Antibody Fv designs against valine--tRNA ligase

The target is valine--tRNA ligase from Gammaproteobacteria: MDGAELLIPMAGFIDKDAEIARLAKEMAKLDGEIAAIEGKLSNEGFVSRAPEAVVAKERDRLAACKEGKVKLQEQQATIAAL

The starting Fv, numbered sequentially along its heavy (H:) and light (L:) chains, is: VH: EVQLVESGGGLVQPGGSLRLSCAASGFTFDNYDIHWVRQAPGKGLEWVAYIDPYAGFTSYADSVKGRFTISADTSKNTAYLQMNSLRAEDTAVYYCARGSWTLGGAIDYWGQGTLVTVSS VL: DIQMTQSPSSLSASVGDRVTITCRASQSDSYNLAWYQQKPGKAPKLLIYSVKNLQSGVPSRFSGSRSGTDFTLTISSLQPEDFATYYCQQNYGLIFTFGQGTKVEIK

Folding the sequences together gives this model.
């Protein structure tokens, strides 16, 4: 047990940079999903000619993705304030 | 890396059936559409079918309606083309391809194709 | 279904020439038009999407434009690697239609 105690993390420390990077990666995945759905919903050929149930399903998916991103942004802000 | 790998092509008699597979990797399958596009020897491109894997919505060219069925298994990142009542004019290289609505529905990635020959 | 009439069916040009290929749509609300390049024995490659937007990695000598129901692919200075067949493609009502193709031959 030579100098190993100096290498033990202090109680309550988190790697803020790693956690912020993980959250950013998760948000980037949602951003890609949001962009794909918004691209579809902004296309008049899709919206006017796809079944209403299909369009509604995509709108619900978009809302869920946006809600999820807001939650991740809140988590990232919490970690950053530590 | 985006990859689309077709399989299941071969020689089949008129009136027969064949099932093509398209294994997709390197992208979120539910965010993109999958197309089948065919090209008869020495001819141009002909769109065959489309699926939105998330919504399950499908669309077909008139030339294949009632005979071909596109489907997807999102858990396997794989699309399929079930081809029934095959005719000589269905002879072609069949491409699996990815459609992107951020590109206005354009097809940005293509497989290398699988040959289907319908001959007695 | 929308009909796409592509012209010319073939052309010959020299390296450095300006080349123009035209697709005409049968209806006026065809805003999702794309252009593809296909070399012999290869899968097609996307060049232009949504009429005029250059796909990533495509040289700036390629451009797309529209006038009414006429859509144009222009190669401002033809290069040896541009020998290929070019296809327009449109979606309308979630039906995707290709033009018949234009074969570009280098003199």
């Amino acid at each position: 047990m030579d100098g190993a105690e100096l290498l033990i993390p202090m109680a309550g420390f988190i790697d803020k940079d790693a956690e912020i990077a993980r959250l950013a990666k998760e948000m980037a995945k949602l951003d890609g999903e949001i962009a794909a759905i918004e691209g579809k919903l902004s296309n008049e050929g899709f919206v006017s000619r796809a079944p209403e149930a299909v369009v509604a399903k995509e709108r619900d998916r978009l809302a869920a993705c946006k809600e999820g991103k807001v939650k991740l942004q809140e988590q990232q802000a919490t970690i950053a304030a530590l | 890396e985006v990859q689309l790998v077709e399989s299941g092509g071969g020689l089949v008699q008129p009136g027969g059936s064949l099932r093509l597979s398209c294994a997709a990797s390197g992208f979120t399958f539910d965010n993109y559409d999958i197309h089948w596009v065919r090209q008869a020897p020495g001819k141009g491109l002909e769109w065959v079918a489309y699926i939105d894997p998330y919504a399950g919505f499908t669309s077909y060219a008139d030339s294949v309606k009632g005979r071909f069925t596109i489907s997807a298994d999102t858990s396997k990142n794989t699309a399929y083309l079930q081809m029934n009542s095959l005719r000589a004019e269905d002879t072609a290289v069949y491409y699996c391809a990815r459609g992107s609505w951020t590109l206005g529905g354009a097809i940005d990635y293509w497989g290398q194709g699988t040959l289907v020959t319908v001959s007695s | 279904d929308i009909q796409m009439t592509q012209s010319p069916s073939s052309l010959s040009a020299s390296v450095g020439d300006r080349v123009t290929i035209t697709c005409r749509a049968s209806q006026s609300d065809s805003y999702n038009l794309a252009w593809y390049q296909q070399k012999p024995g290869k899968a097609p490659k996307l060049l232009i999407y949504s009429v005029k937007n250059l796909q990533s990695g495509v040289p700036s000598r390629f451009s797309g434009s529209r006038s009414g129901t006429d859509f144009t692919l222009t190669i401002s200075s033809l290069q040896p690697e541009d020998f290929a067949t070019y296809y327009c493609q449109q979606n309308y009502g979630l039906i995707f239609t290709f033009g018949q193709g234009t074969k570009v031959e280098i003199k």

All structures, and all gains, losses and ties in binding, are computed rather than measured.

The design with H:Asn31 to Pro and L:Gly93 to Ala is predicted to underperform the starting Fv, which remains the template, meaning the best design so far. H:Pro31 still lies against target Glu33 and Ala36 (target residues carry no prefix), but lacks the amide that hydrogen bonds to Arg61. H:Asp30 trades its backbone hydrogen bond with Arg61 for a salt bridge, and L:Ala93 settles against Arg49. Either substitution could be responsible.

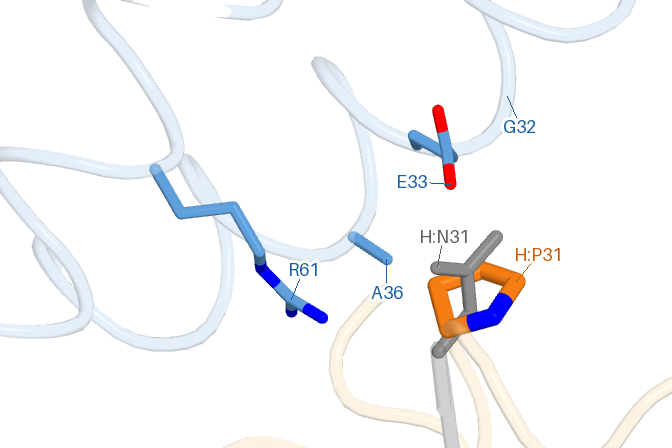
H:Asn31 to Pro, with the old side chain gray, the new one orange, and target Gly32, Glu33, Ala36 and Arg61 blue. Each close-up shows one of several predicted models, with close polar atoms joined by dashes; the text counts only contacts that most of the models share.

Here H:Asp30 to Ser and H:Trp101 to Leu are examined. Predicted binding is greatly diminished, and the Fv cannot be placed reliably on the target. In the template, H:Asp30 makes a backbone hydrogen bond with Arg61, while H:Trp101 covers Gly39, Lys40 and Asn43. Glycine leaves room on a helix for a broad ring, and leucine may fill that space poorly.

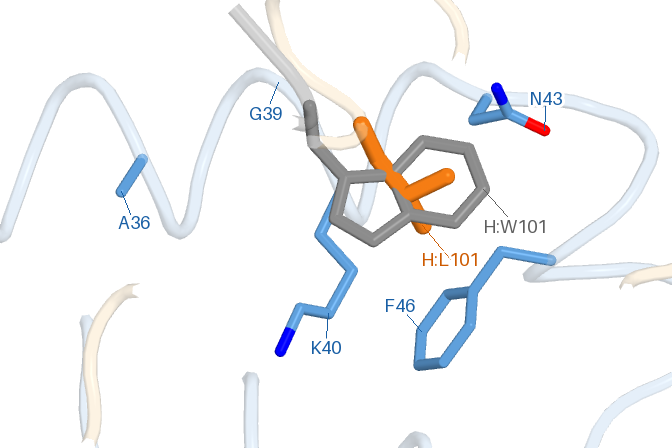
H:Trp101 to Leu beside target Gly39, Lys40 and Asn43.

The form with H:Tyr54 to Leu, H:Thr102 to Lys and L:Asp29 to Tyr is predicted to perform worse than the template. H:Tyr54 rests on Lys57 and Arg61, with a backbone hydrogen bond to Lys57, whereas leucine only grazes Glu33 and Arg61. The hydrogen bonds from H:Asp30 and H:Asn31 to Arg61 also disappear, as does the salt bridge from H:Asp33 to Lys40. H:Lys102 keeps the contact with Ala35 and L:Tyr29 gives up only a marginal one, making the lost ring the likeliest cause.

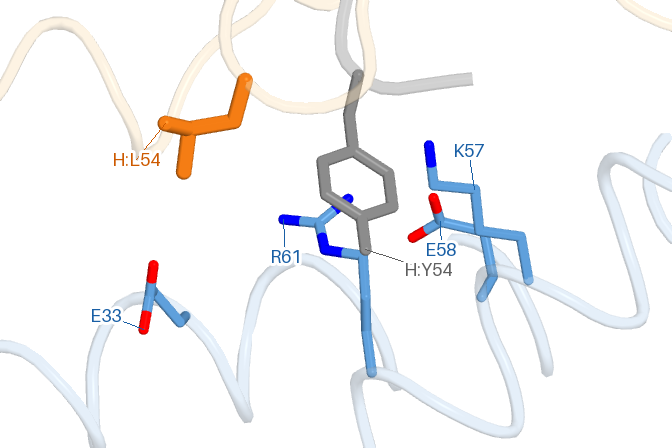
H:Tyr54 to Leu beside target Glu33, Lys57 and Arg61.

Substituting H:Gly104 to Thr and L:Tyr92 to Gln yields a design expected to grip about as firmly as the template, which is retained. H:Thr104 only brushes Asn43, as glycine does. L:Gln92 still lies against Arg49 and hydrogen bonds to it, now by way of the backbone, so a ring seems unnecessary there.

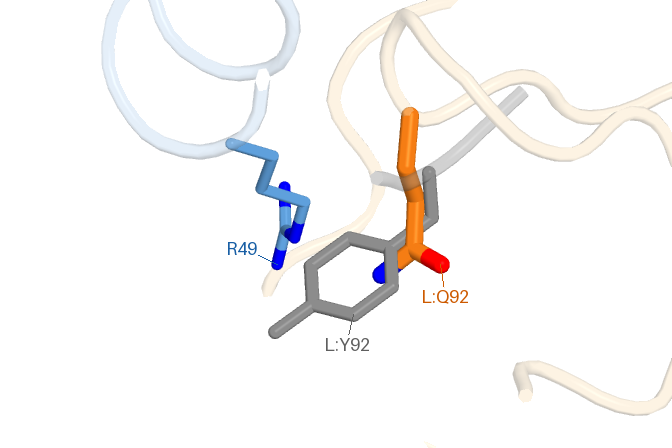
L:Tyr92 to Gln beside target Arg49.

The design with H:Asp30 to Asn and H:Leu103 to Arg is predicted to outbind the template and replaces it. H:Asn30 preserves the backbone hydrogen bond with Arg61, and neither residue at H:103 holds a lasting target contact. Elsewhere, L:Asn91 gains a hydrogen bond to Asn43 while H:Tyr54 loses its bond to Lys57. These contacts do not clearly explain the gain.

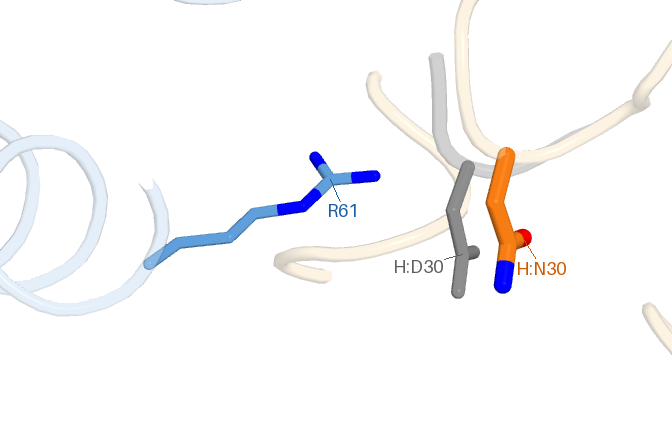
H:Asp30 to Asn beside target Arg61.

Next come H:Asn31 to Leu, H:Gly104 to Asn and L:Gly93 to Ile. Computed binding is diminished. H:Leu31 touches Glu33 and Ile37, but its side chain cannot hydrogen bond to Arg61. H:Asn104 bonds to Asn43 as L:Asn91 lets go of it, and L:Ile93 leans on Arg49. As in the first design, losing the H:31 amide and enlarging L:93 cannot be separated.

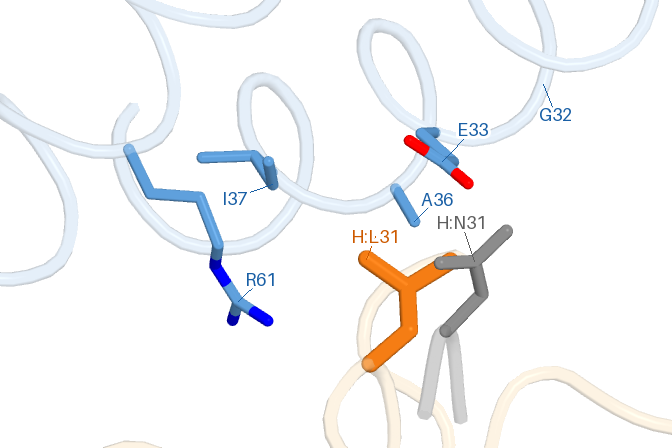
H:Asn31 to Leu beside target Glu33, Ile37 and Arg61.

The form with H:Asp33 to Ser and H:Asp52 to Asn performs worse than the template in the predictions. In the template, H:Asp33 now only skims Lys40, while H:Asp52 forms a salt bridge with it. The variant sits differently, with H:Asn52 against Ala28 and hydrogen bonded to target Asp31, and H:Ser33 without a stable partner. Negative charge facing Lys40 probably helps position the Fv.

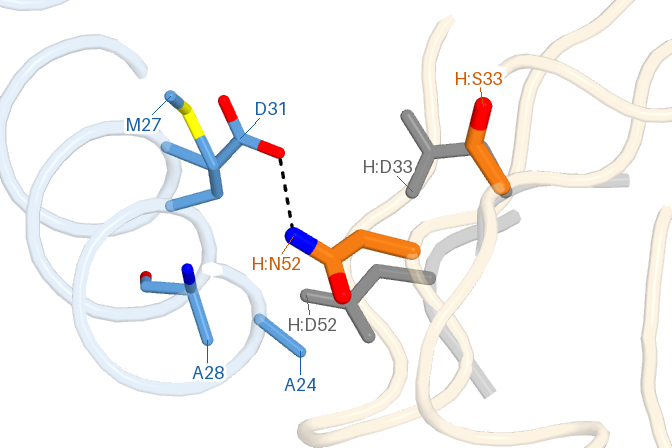
H:Asp52 to Asn and H:Asp33 to Ser, with the old binder laid onto the new pose, near target Ala28 and Asp31.

Substituting L:Asn32 to Tyr, L:Gly93 to Pro and L:Leu94 to Phe yields a predicted grip about as firm as that of the template, which stays. L:Tyr32 meets Asn43, L:Pro93 lies on Gly45 and Phe46, and L:Phe94 covers Phe46, Arg49 and Ala50 as leucine does. H:Tyr54 regains its bond to Lys57. These gains may be offset by H:Phe57 leaving Val54 and L:Asn91 losing its bond to Asn43.

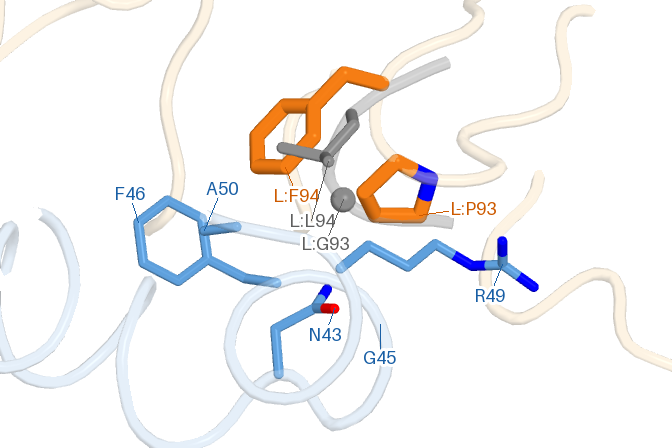
L:Leu94 to Phe and L:Gly93 to Pro beside target Gly45, Phe46, Arg49 and Ala50.

The design with H:Phe57 to Leu and L:Leu94 to Phe is predicted to outbind the template, and both substitutions carry forward. H:Leu57 keeps Pro51 but releases Val54, and L:Phe94 retains Phe46, Arg49 and Ala50. H:Trp101 reaches Phe46 and H:Tyr54 engages Glu58 and bonds to Lys57, although L:Asn91 loses its bond to Asn43. The pair may fit this largely nonpolar patch better, but L:Phe94 also appears in the preceding tie and cannot take sole credit.

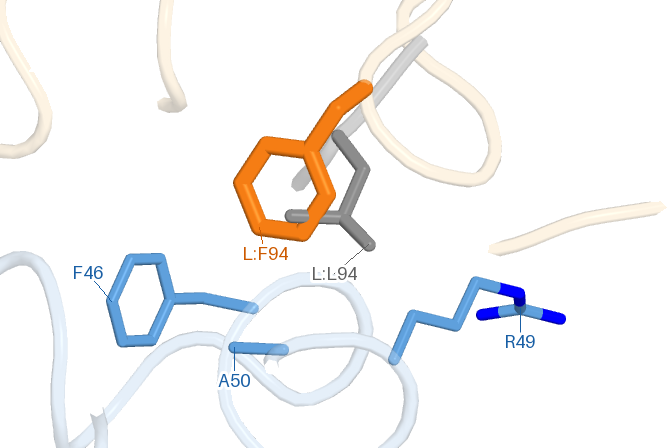
L:Leu94 to Phe beside target Phe46, Arg49 and Ala50.

Here H:Asp33 to Ser, H:Ala55 to Asp and L:Val51 to Ala are examined. Predicted binding is enhanced, and this design becomes the template. H:Asp55 keeps alanine's contact with Val54 and joins H:Asp52 in salt bridging to Lys40, which plausibly outweighs repulsion from nearby Glu58. Hydrogen bonds form from H:Asn31 to Arg61 and from L:Asn91 to Asn43, and H:Leu57 reaches Val54. Neither H:Ser33 nor L:Ala51 consistently meets the target. That H:Ser33 is tolerated here suggests the earlier change of pose involves losing H:Asp52, though the new acid may be compensating.

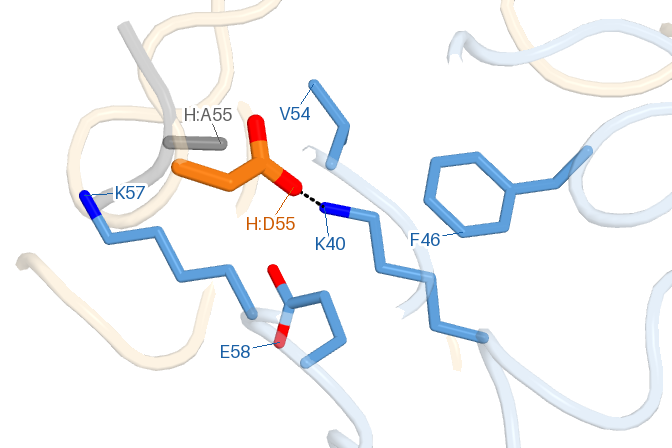
H:Ala55 to Asp beside target Lys40, Val54 and Glu58.

The form with L:Ser30 to Gly and L:Lys52 to Asp is predicted to perform on a par with the template and is not kept. Neither position has a persistent target contact before or after, which may be why even a charge reversal matters little.

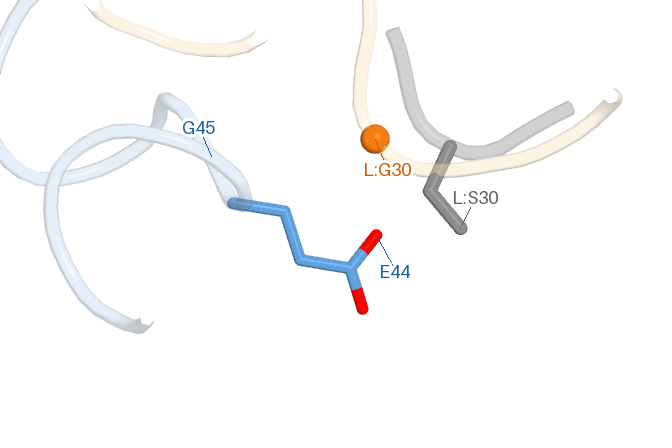
L:Ser30 to Gly with target Glu44 and Gly45.

Substituting H:Asp52 to Leu, L:Phe94 to Tyr and L:Ile95 to Val yields a design expected to grip far less firmly than the template. No dependable pose emerges, so only the old contacts offer clues. Leucine cannot replace the salt bridge from H:Asp52 to Lys40, and tyrosine adds a hydroxyl where L:Phe94 meets Phe46, Arg49 and Ala50. Either could matter more than shortening L:Ile95, which only grazes Arg49.

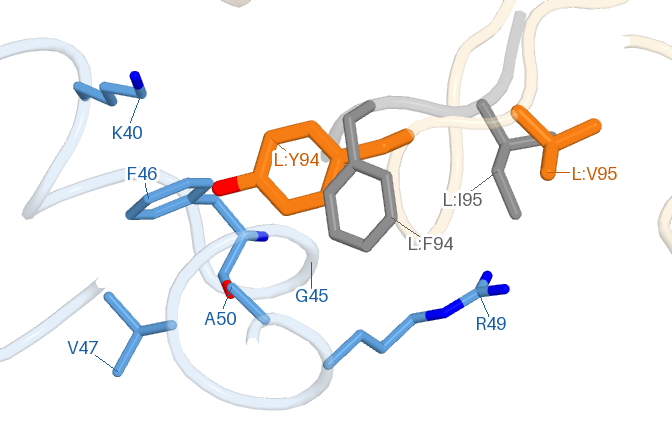
L:Phe94 to Tyr and L:Ile95 to Val, laid onto the template's pose, near target Phe46, Arg49 and Ala50.

The design with H:Asp55 to Glu and L:Gly93 to Met is predicted to underperform the template. H:Glu55 keeps the salt bridge to Lys40, but L:Met93 rests on Arg49 and lacks glycine's backbone hydrogen bond to Asn43. H:Leu57 comes away from Phe46 and Val54, and H:Trp101 exchanges Gly39 for Phe46. One or both longer side chains may shift how the Fv sits.

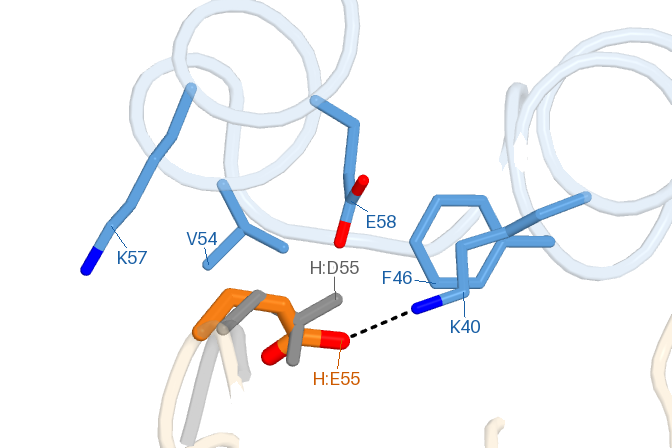
H:Asp55 to Glu beside target Lys40, Val54 and Glu58.

Next come H:Asp52 to Gln, H:Tyr54 to Arg and H:Leu57 to Lys. Computed binding is sharply diminished, and the pose is uncertain. The substitutions remove a salt bridge partner of Lys40, the ring against Lys57 and Arg61, and the nonpolar cover for Phe46 and Val54. They also add positive charges that the target's basic residues probably repel.

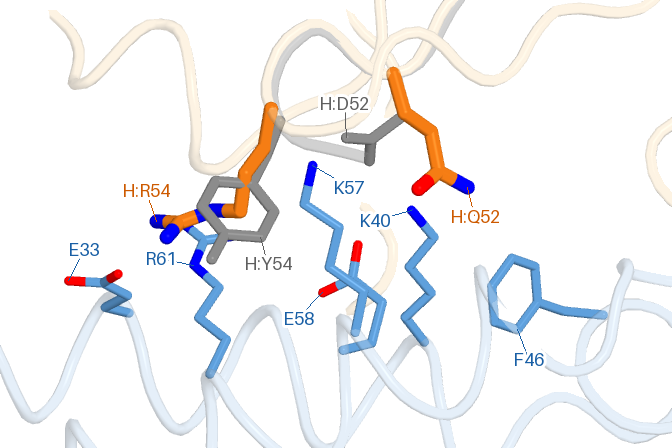
H:Tyr54 to Arg and H:Asp52 to Gln, laid onto the template's pose, near target Lys40, Lys57 and Arg61.

The form with L:Gly93 to Asn and L:Ile95 to Asn is predicted to perform worse than the template. L:Asn93 trades the backbone bond to Asn43 for contact with Arg49, and L:Asn95 loses a faint touch on Arg49. H:Leu57 and H:Trp101 change contacts just as they do alongside L:Met93, now with H:Asp55 intact, which points to L:93 as the common cause.

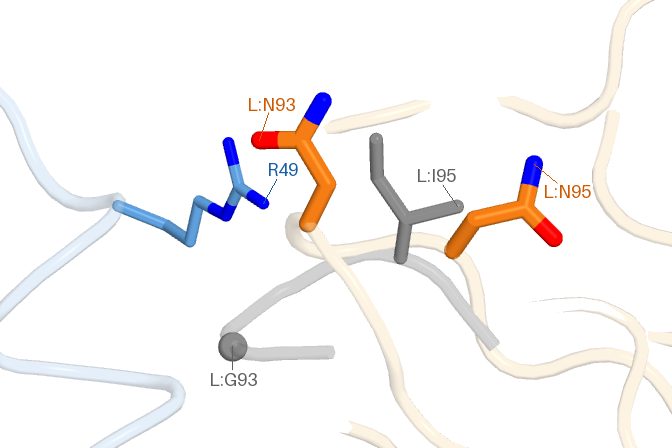
L:Gly93 to Asn and L:Ile95 to Asn, with the old binder laid onto the new pose, near target Arg49.

Substituting H:Ser100 to Asn and H:Gly105 to Asn yields a design expected to grip about as firmly as the template, which is retained. Neither position engages the target steadily. Added packing by H:Tyr54 on Glu58 and by H:Trp101 on Ala36 and Phe46 may balance the lost hydrogen bond from L:Asn91 to Asn43.

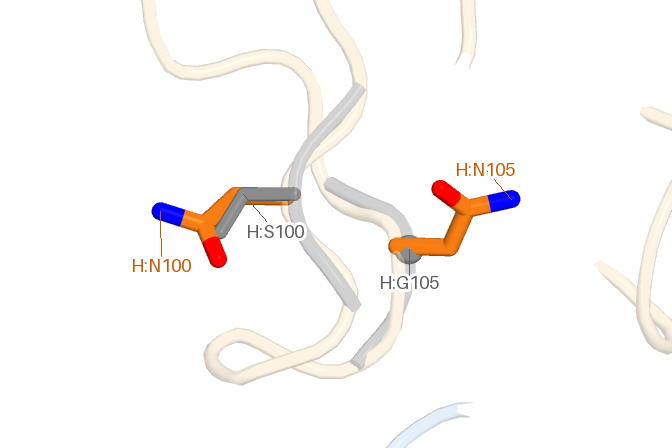
H:Ser100 to Asn and H:Gly105 to Asn, with no target residue near enough to draw.

The best design overall carries H:Asp30 to Asn, H:Asp33 to Ser, H:Ala55 to Asp, H:Phe57 to Leu, H:Leu103 to Arg, L:Val51 to Ala and L:Leu94 to Phe. It is predicted to bind far better than the starting Fv, with a confidently modelled interface. Its sequence is: VH: EVQLVESGGGLVQPGGSLRLSCAASGFTFNNYSIHWVRQAPGKGLEWVAYIDPYDGLTSYADSVKGRFTISADTSKNTAYLQMNSLRAEDTAVYYCARGSWTRGGAIDYWGQGTLVTVSS VL: DIQMTQSPSSLSASVGDRVTITCRASQSDSYNLAWYQQKPGKAPKLLIYSAKNLQSGVPSRFSGSRSGTDFTLTISSLQPEDFATYYCQQNYGFIFTFGQGTKVEIK

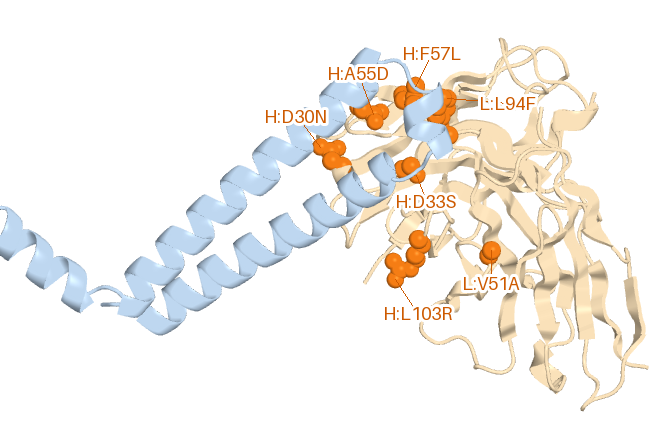
The final complex, with the target pale blue, the binder pale orange and side chains that differ from the start as orange spheres.

Because every design combines substitutions, preferences at single positions are inferences. The predictions favor aspartates at H:52 and H:55 to pair with Lys40, and tryptophan at H:101 over Gly39, Lys40 and Asn43. Around Lys57 and Arg61 they favor tyrosine at H:54, a hydrogen bonding amide at H:31 and a backbone bond from H:30. The patch of Phe46, Ala50 and Val54 suits nonpolar side chains, here H:Leu57 together with L:Phe94.

The predictions also favor glycine at L:93, beside Asn43. Proline there appears in a tie, but every replacement that leans on Arg49 belongs to a design predicted to bind less well. Other changes to avoid are neutralizing H:52, trading the rings at H:54 or H:101 for leucine, and putting positive charge at H:54 and H:57.